This site poses a problem of mixed chemistry: a binder has to cover greasy side chains and satisfy the exposed backbone of a strand edge, while accommodating the charged residues around them. The target is ferrous iron transport protein A from Eubacteriales, and the binder is a 92-residue miniprotein. Every structure and outcome described here is computed, and none is measured.

Target sequence: MMAYDEKRGMEMEINLDRLMPGFHGVVTSVNTDEMLRLRLRDFGLVTGTKVTVRYKSPDGGVTALELRGTVVALRTCELRKIRVRLI

Starting binder: GVVIRLETRGEEEDSAWFVLTLTSGDGREATVRLKLAKAVLSSEEFSEVALEIALERAASEVGEEALREVDPEELARLAAEIQAVAERIERQ

A model of the two together, with the target as the first chain:
């Protein structure tokens, strides 16, 4: 379907590794292993956090996020277990 | 001119934590935190991209004209500082 309900689009969830540069999301869950989850928490990446993807390498290996006044750059594969709602 | 400071706040097995401070010629100052994974630290291209994003963010607070005053040699020096951190982490 070409058209979508804007309110339904605002409620769509995707894995954070799939969010493209220039798009924003609000974190709905962090289902990574505990060590990574605690490190992400230290960066401020928790449920409710608004994140913006600023850069994604051509091979898909590195993603740079902006959140809470911090630039976080890490391997894209670490983001696949983080869910975000598109906004 | 503008002054840029890059401070390492912590090092971990596969990442490092930095604070970048941009001070404009009129004394206005902004800070941006950076957390860079090892793959980013060890890549000059990605380290420079992360620095540029941080500088753009800082400039939005002190004035966009500050970006035009950033010395390319200073940016290269900052990237070298990041690379040195990457080498220290790799040796551990």
């Amino acid at each position: 379907m070409m058209a979508y309900d804007e309110k339904r689009g605002m409620e769509m969830e995707i894995n954070l590794d799939r969010l493209m540069p220039g798009f924003h999301g609000v974190v709905t869950s962090v289902n990574t292993d505990e060590m990574l989850r605690l490190r992400l928490r230290d960066f401020g990446l928790v449920t409710g956090t608004k994140v913006t993807v600023r850069y994604k390498s051509p091979d898909g290996g590195v993603t740079a996020l902006e959140l809470r006044g911090t630039v976080v750059a890490l391997r894209t594969c670490e983001l696949r277990k983080i869910r975000v709602r598109l906004i | 001119g503008v002054v840029i400071r890059l401070e390492t706040r912590g090092e971990e097995e596969d990442s490092a934590w930095f604070v970048l401070t941009l001070t404009s010629g009129d004394g206005r100052e902004a800070t941006v935190r950076l957390k860079l994974a090892k793959a980013v630290l060890s890549s000059e291209e990605f380290s420079e991209v992360a620095l540029e994003i941080a500088l753009e963010r800082a400039a939005s607070e002190v004035g966009e004209e500050a970006l035009r005053e950033v010395d390319p040699e200073e940016l290269a020096r900052l990237a070298a500082e990041i690379q040195a951190v990457a080498e220290r982490i790799e040796r551990q």

In the starting model, the binder's third strand pairs with the target's edge strand, with Arg33, Lys35 and Ala37 making backbone hydrogen bonds to target Gly69, Val71 and Ala73. The binder's second helix lies across the target's sheet near Tyr55 and Val62, and binder Glu12 and Asp14 reach Arg39 on a target helix. Each round tests a substitution in the parent, meaning the best design up to that point. Substitutions always refer to the binder.

## Round 1: A39P

A39P ranks lower than the parent. Ala39, in the binder's first helix, rests against target Arg75, and with proline there the complex has no reliable placement. Proline restricts the backbone and lacks an amide hydrogen, which may distort the chain just beyond the paired strand.

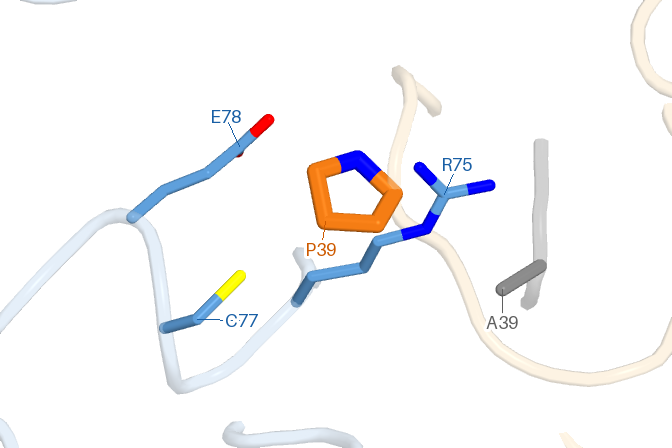
A39P laid onto the parent's pose near target Arg75, Cys77 and Glu78, with the old side chain gray, the new one orange and target residues blue. These views use one predicted model apiece and draw its polar contacts as dashes; the text counts only contacts that most of the models share.

## Round 2: S15R

S15R is disfavored by the calculation. Ser15, on the binder's second strand, only grazes target Arg39, and the variant yields no trustworthy docking. A much larger side chain may be hard to fit here, and this one also brings positive charge toward another arginine.

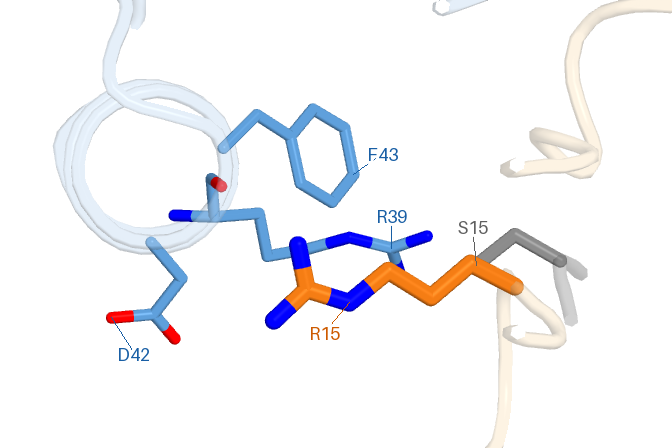
S15R laid onto the parent's pose, with target Arg39, Asp42 and Phe43.

## Round 3: W17E

With W17E, the modelled interface deteriorates. Trp17, also on the second strand, makes only glancing contact with target Phe43, yet the binder's position becomes uncertain without it. The broad indole may shelter a nonpolar region that a carboxylate would suit poorly.

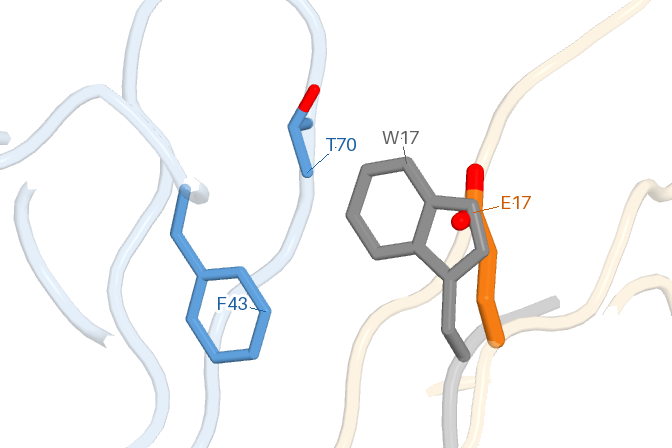
W17E with target Phe43 and Thr70.

## Round 4: V49R

V49R comes out behind in the prediction. Val49, in the binder's second helix, sits against the ring of target Tyr55. No dependable arrangement emerges with arginine, plausibly because a long, charged side chain is a poor replacement for a compact hydrophobic one at this contact.

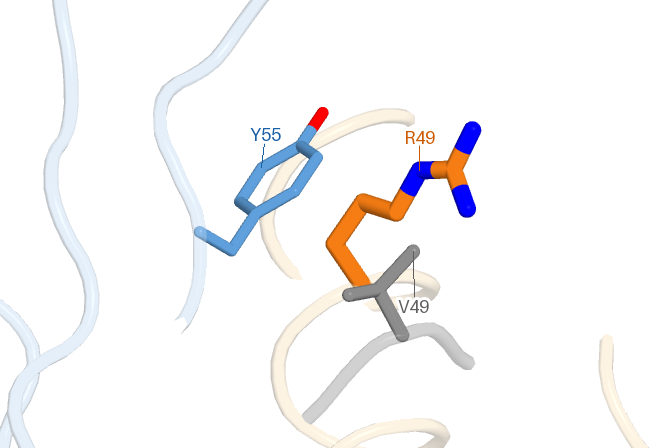
V49R with target Tyr55.

## Round 5: K35S

K35S is predicted to weaken binding. Lys35, in the middle of the paired strand, lies against target Phe43 and Val72, with its charge close to target Arg39. Serine removes that possible repulsion, but the model no longer settles on a placement. The likely cost is the lysine's hydrocarbon stem, which covers nonpolar surface beyond serine's reach.

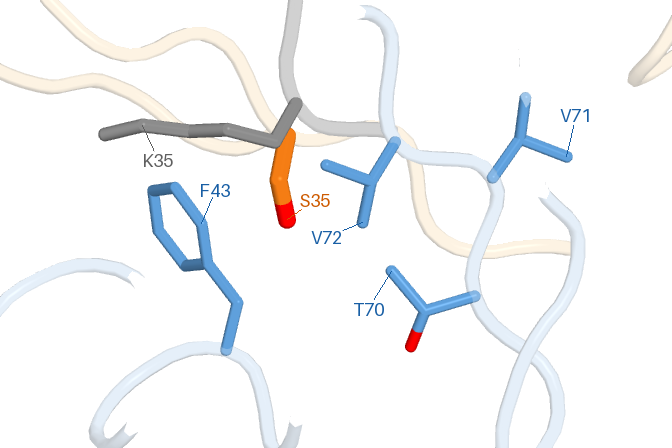
K35S with target Phe43, Thr70, Val71 and Val72.

## Round 6: A39K

The calculation disfavors A39K, and leaves the docking unresolved. Lysine puts a positive charge where the methyl group of binder Ala39 meets target Arg75. Repulsion could contribute, but neutral proline also loses here, so a broader preference for a small, helix-friendly residue seems plausible.

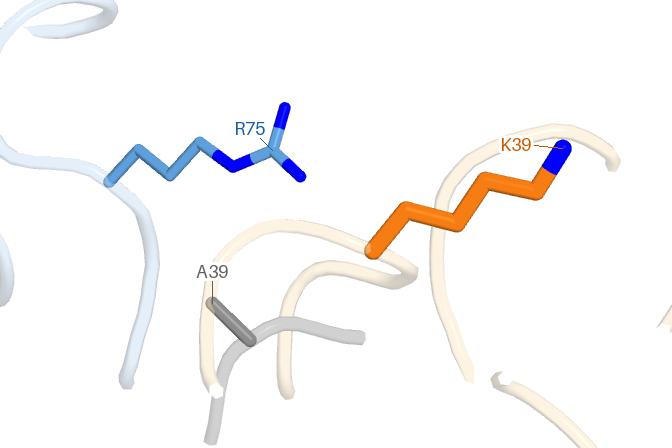
A39K laid onto the parent's pose, with target Arg75.

## Round 7: E12I

E12I ranks below the parent. Glu12, on the binder's first strand, forms a salt bridge with target Arg39 that isoleucine cannot make, and the variant has no convincing binding mode. This parent may rely on the charge pair, or may tolerate a hydrophobic group poorly at this position.

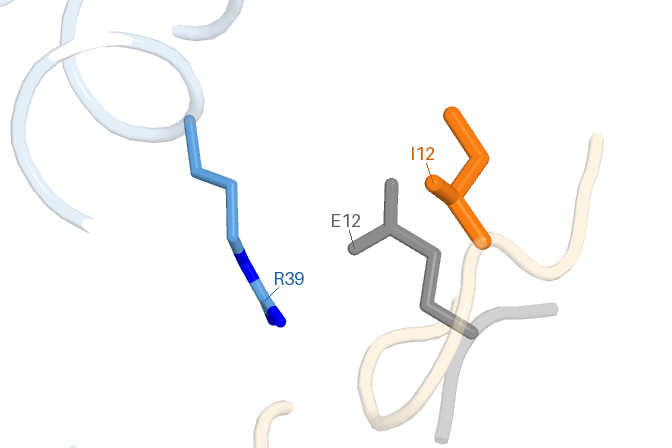
E12I laid onto the parent's pose, with target Arg39.

## Round 8: R57G

The modelled interface deteriorates with R57G. Arg57, in the binder's second helix, forms a salt bridge with target Glu66. Glycine removes the charged side chain and tends to loosen helices, and either effect could explain why the binder is no longer placed with confidence.

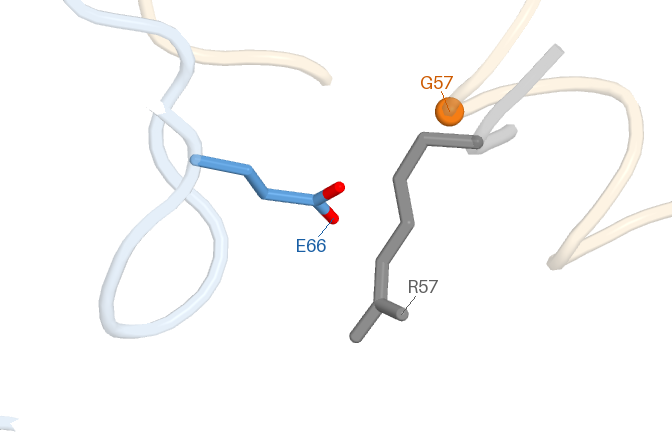
R57G laid onto the parent's pose, with target Glu66.

## Round 9: I53L

Although it is a conservative substitution, I53L comes out behind in the prediction. Ile53, in the second helix, fits against target Arg54 and Val71, whereas the leucine variant finds no reliable position. The side chains are equal in size and differ in branching, which suggests that shape matters here as well as hydrophobicity.

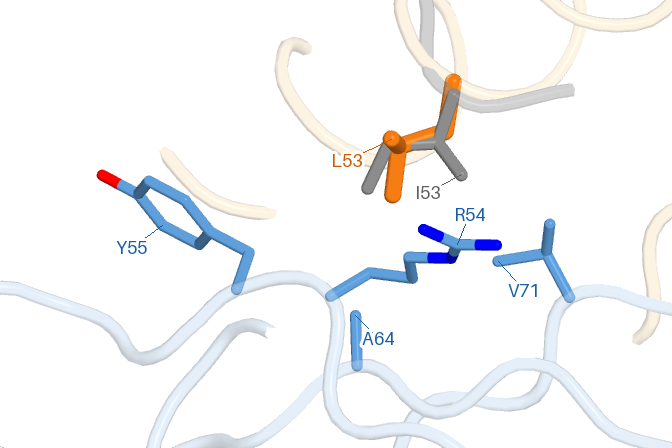
I53L with target Arg54, Tyr55, Ala64 and Val71.

## Round 10: F46Y

With F46Y, the modelled interface improves greatly. Phe46, in the binder's second helix, lies against target Ser57 and Val62, and tyrosine keeps the same partners. Elsewhere, binder Asp14 gains packing against target Arg39, while binder Glu12 loses its salt bridge to that arginine and binder Lys35 loses contact with target Val72.

These changes do not readily explain so large a gain. One possibility is that the added hydroxyl suits the polar surroundings near target Asp59 while the ring preserves the packing. F46Y is carried forward into the new parent.

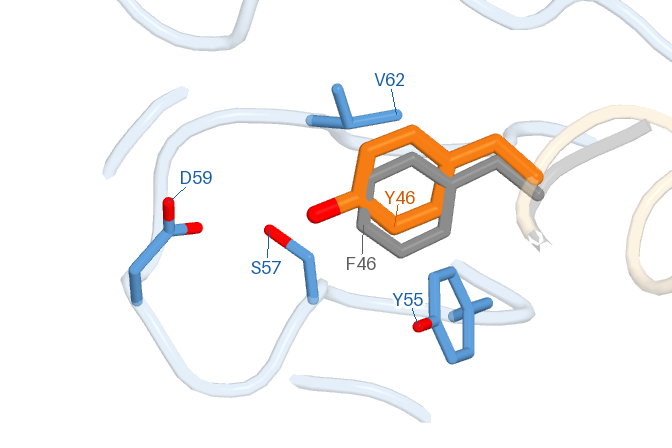
F46Y with target Tyr55, Ser57, Asp59 and Val62.

## Round 11: A39P

Tested on the Tyr46 parent, A39P ranks far lower. Binder Ala39 still touches target Arg75 in this parent, and proline again leaves the complex without a credible arrangement. The same direction in both backgrounds supports the idea of a local backbone requirement.

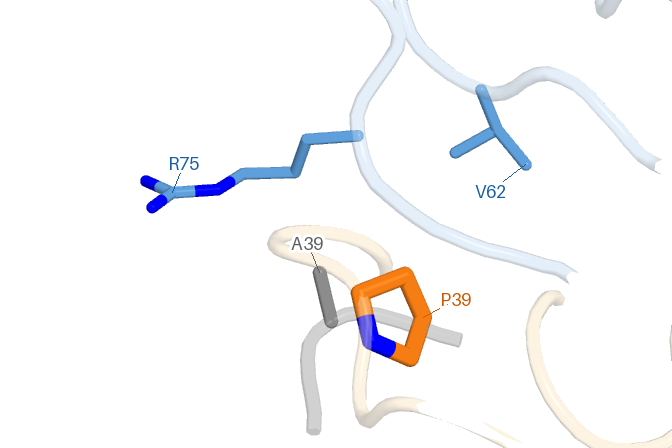
A39P laid onto the parent's pose, with target Val62 and Arg75.

## Round 12: A39L

A39L is disfavored by the calculation. The binder docks in a shifted position, with Leu39 against target Arg39 and Phe43, where alanine had touched Arg75. Binder Asp14 picks up target Phe43, and binder Leu34 and Leu36 pick up target Val71, but binder Arg33 loses its hydrogen bond and packing with target Thr70. Alanine outranks proline, lysine and leucine, suggesting that the original fit has little room for anything larger.

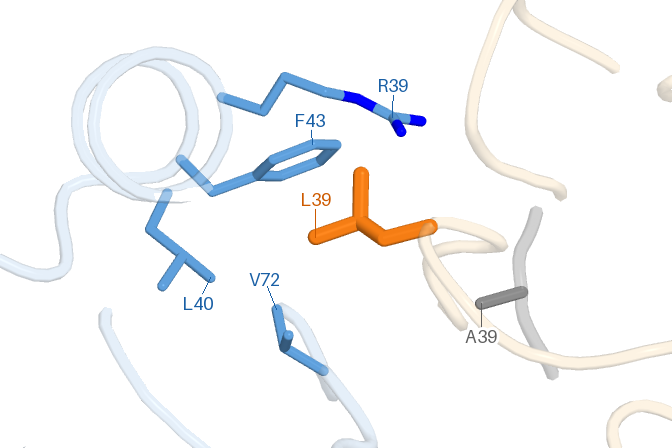
A39L with the old binder laid onto the new pose, near target Arg39, Leu40, Phe43 and Val72.

## Round 13: S15Y

S15Y is predicted to weaken binding substantially. In this parent, binder Ser15 sits against target Phe43. Tyrosine might seem a natural partner for that ring, but the variant cannot be placed reliably. Since arginine also loses here, crowding against the target helix is a reasonable inference.

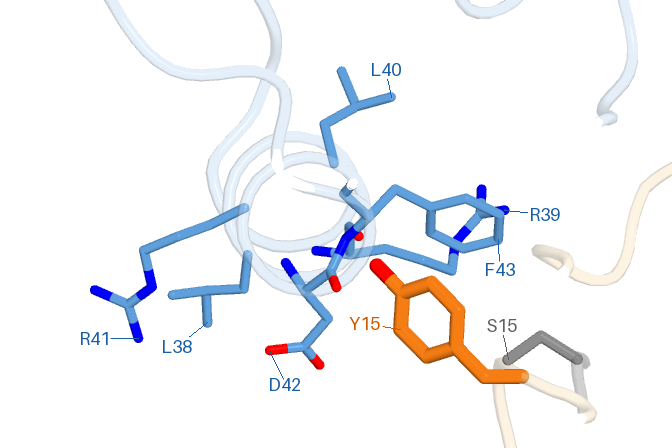
S15Y laid onto the parent's pose, beside the target stretch from Leu38 to Phe43.

## Round 14: A37I

A37I comes out far behind in the prediction. Binder Ala37 hydrogen-bonds through its backbone to target Ala73, and its methyl group touches target Leu74. Isoleucine generally suits strands, yet no well-defined complex results. Its branched bulk may hold the two backbones too far apart to pair.

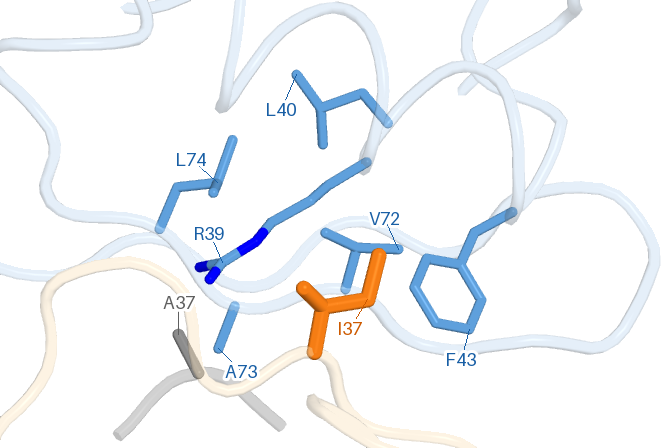
A37I with target Arg39, Leu40, Phe43, Val72, Ala73 and Leu74.

## Round 15: K35F

K35F comes out ahead in the prediction. In the parent, the side chain of binder Lys35 packs only against target Phe43. Phenylalanine reaches target Leu36, Arg39, Leu40, Phe43 and Val72, and keeps the backbone hydrogen bonds to Val71 and Ala73. Binder Trp17 and Arg33 also come to rest on target Phe43, while binder Asp14 gives up its packing and salt bridge with target Arg39.

The ring appears to fill a hydrophobic pocket between the target's helix and edge strand. That fits the order at this position, with serine below lysine and phenylalanine above it. K35F joins F46Y in the parent.

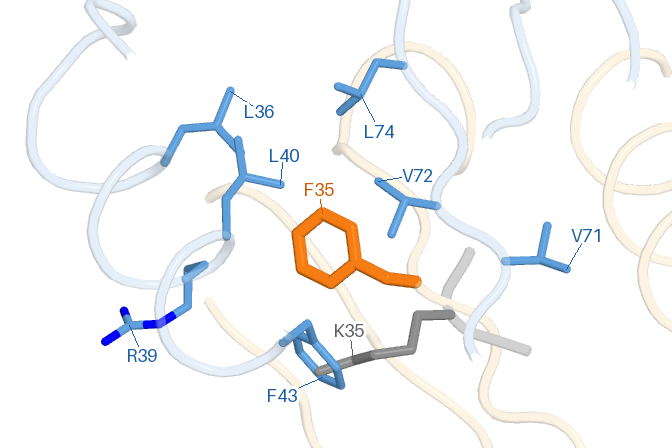
K35F with target Leu36, Arg39, Leu40, Phe43, Val71, Val72 and Leu74.

## Round 16: E87R

E87R ranks about level with the parent. Position 87 lies in the binder's fourth helix, where neither glutamate nor arginine makes lasting contact with the target. That presumably explains why reversing the charge matters so little. The parent keeps Glu87.

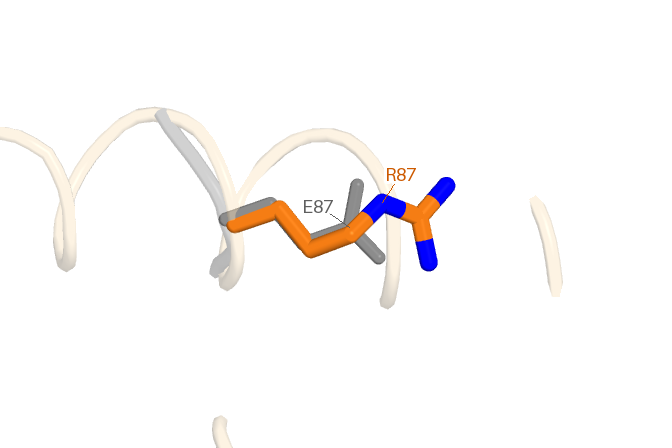
E87R, with no target residue close enough to be drawn.

## Round 17: R57S

With R57S, the modelled interface deteriorates sharply. Binder Arg57 both packs against target Glu66 and forms a salt bridge with it. Serine is short and uncharged, and the docking becomes uncertain. Together with the glycine result, this points to a need for arginine's reach and charge, although both replacements are also weaker helix formers.

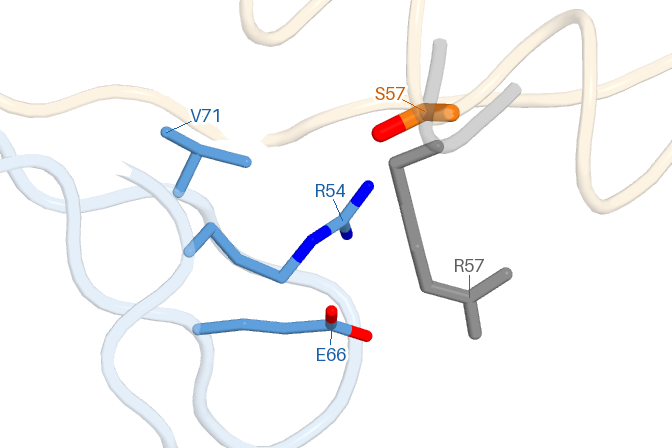
R57S laid onto the parent's pose, with target Arg54, Glu66 and Val71.

## Round 18: R33H

R33H ranks lower than the parent. Histidine retains the backbone hydrogen bonds to target Gly69 and Val71 and still touches Thr70. It lacks the hydrogen bond to Thr70 and the packing on target Phe43 that binder Arg33 provides. With strand pairing intact, the loss probably reflects the shorter side chain.

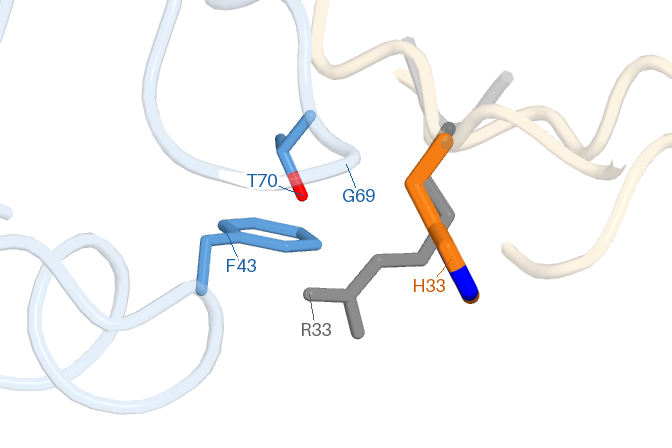
R33H with target Phe43, Gly69 and Thr70.

## Round 19: W17L

W17L is predicted to weaken binding. Like tryptophan, leucine touches target Phe43, but binder Phe35 loses contact with target Leu36 and Leu40. Target Arg39 gains a salt bridge from binder Asp14 and a hydrogen bond from binder Ser15, evidently without making up the difference. Tryptophan outranks both glutamate and leucine, perhaps because its large ring supports the packing around neighboring position 35.

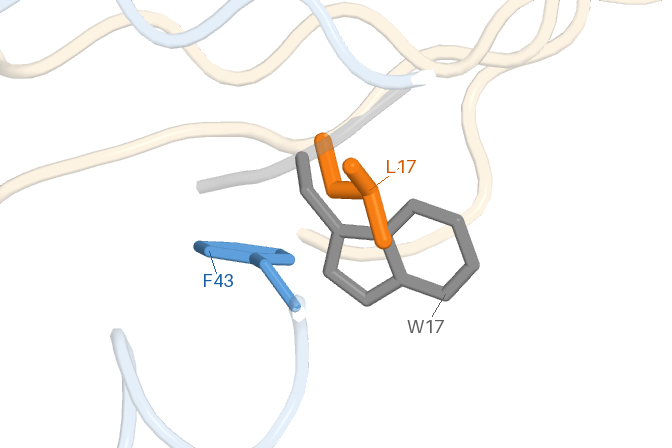
W17L with target Phe43.

## The resulting design

The best design overall is F46Y+K35F, which ranks far above the starting binder and has a confidently predicted interface. In its model, binder Tyr46 hydrogen-bonds to target Asp59 and packs against Asp59, Gly61 and Val62, consistent with a role for the hydroxyl.

Final binder: GVVIRLETRGEEEDSAWFVLTLTSGDGREATVRLFLAKAVLSSEEYSEVALEIALERAASEVGEEALREVDPEELARLAAEIQAVAERIERQ

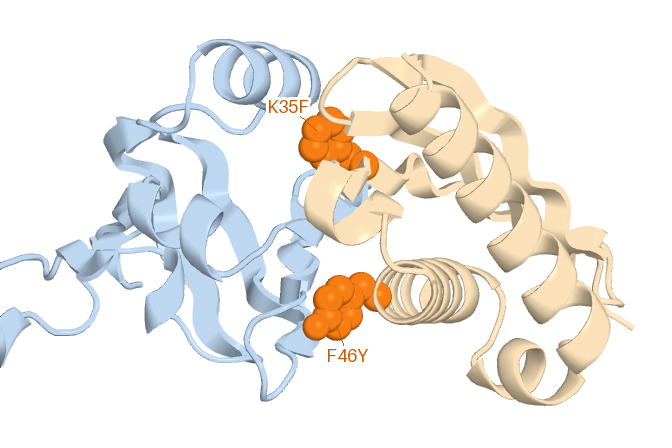
The whole final complex, with the target pale blue, the binder pale orange and the side chains that differ from the start as orange spheres.

## What this target wants from a binder

The predictions favor a binder strand that pairs with target Gly69, Val71 and Ala73 through positions 33, 35 and 37. Along it, they favor arginine at 33 to reach target Thr70 and Phe43, phenylalanine at 35 for the pocket lined by target Leu36, Leu40, Phe43 and Val72, and a small alanine at 37. Tryptophan at 17 on the neighboring strand adds cover for target Phe43.

On the binder's second helix, the favored set is tyrosine at 46 near target Asp59 and Val62, valine at 49 against Tyr55, isoleucine at 53 against Arg54, Tyr55, Ala64 and Val71, and arginine at 57 opposite Glu66.

The calculations discourage bulk at binder positions 15, 37 and 39, proline at 39, charged replacements at 17 and 49, and shorter side chains at 33, 35 and 57. Even isoleucine to leucine at 53 is disfavored. Salt bridges differ in their apparent value: the one to target Glu66 persists in the best design, whereas those to target Arg39 disappear as the modelled interface improves.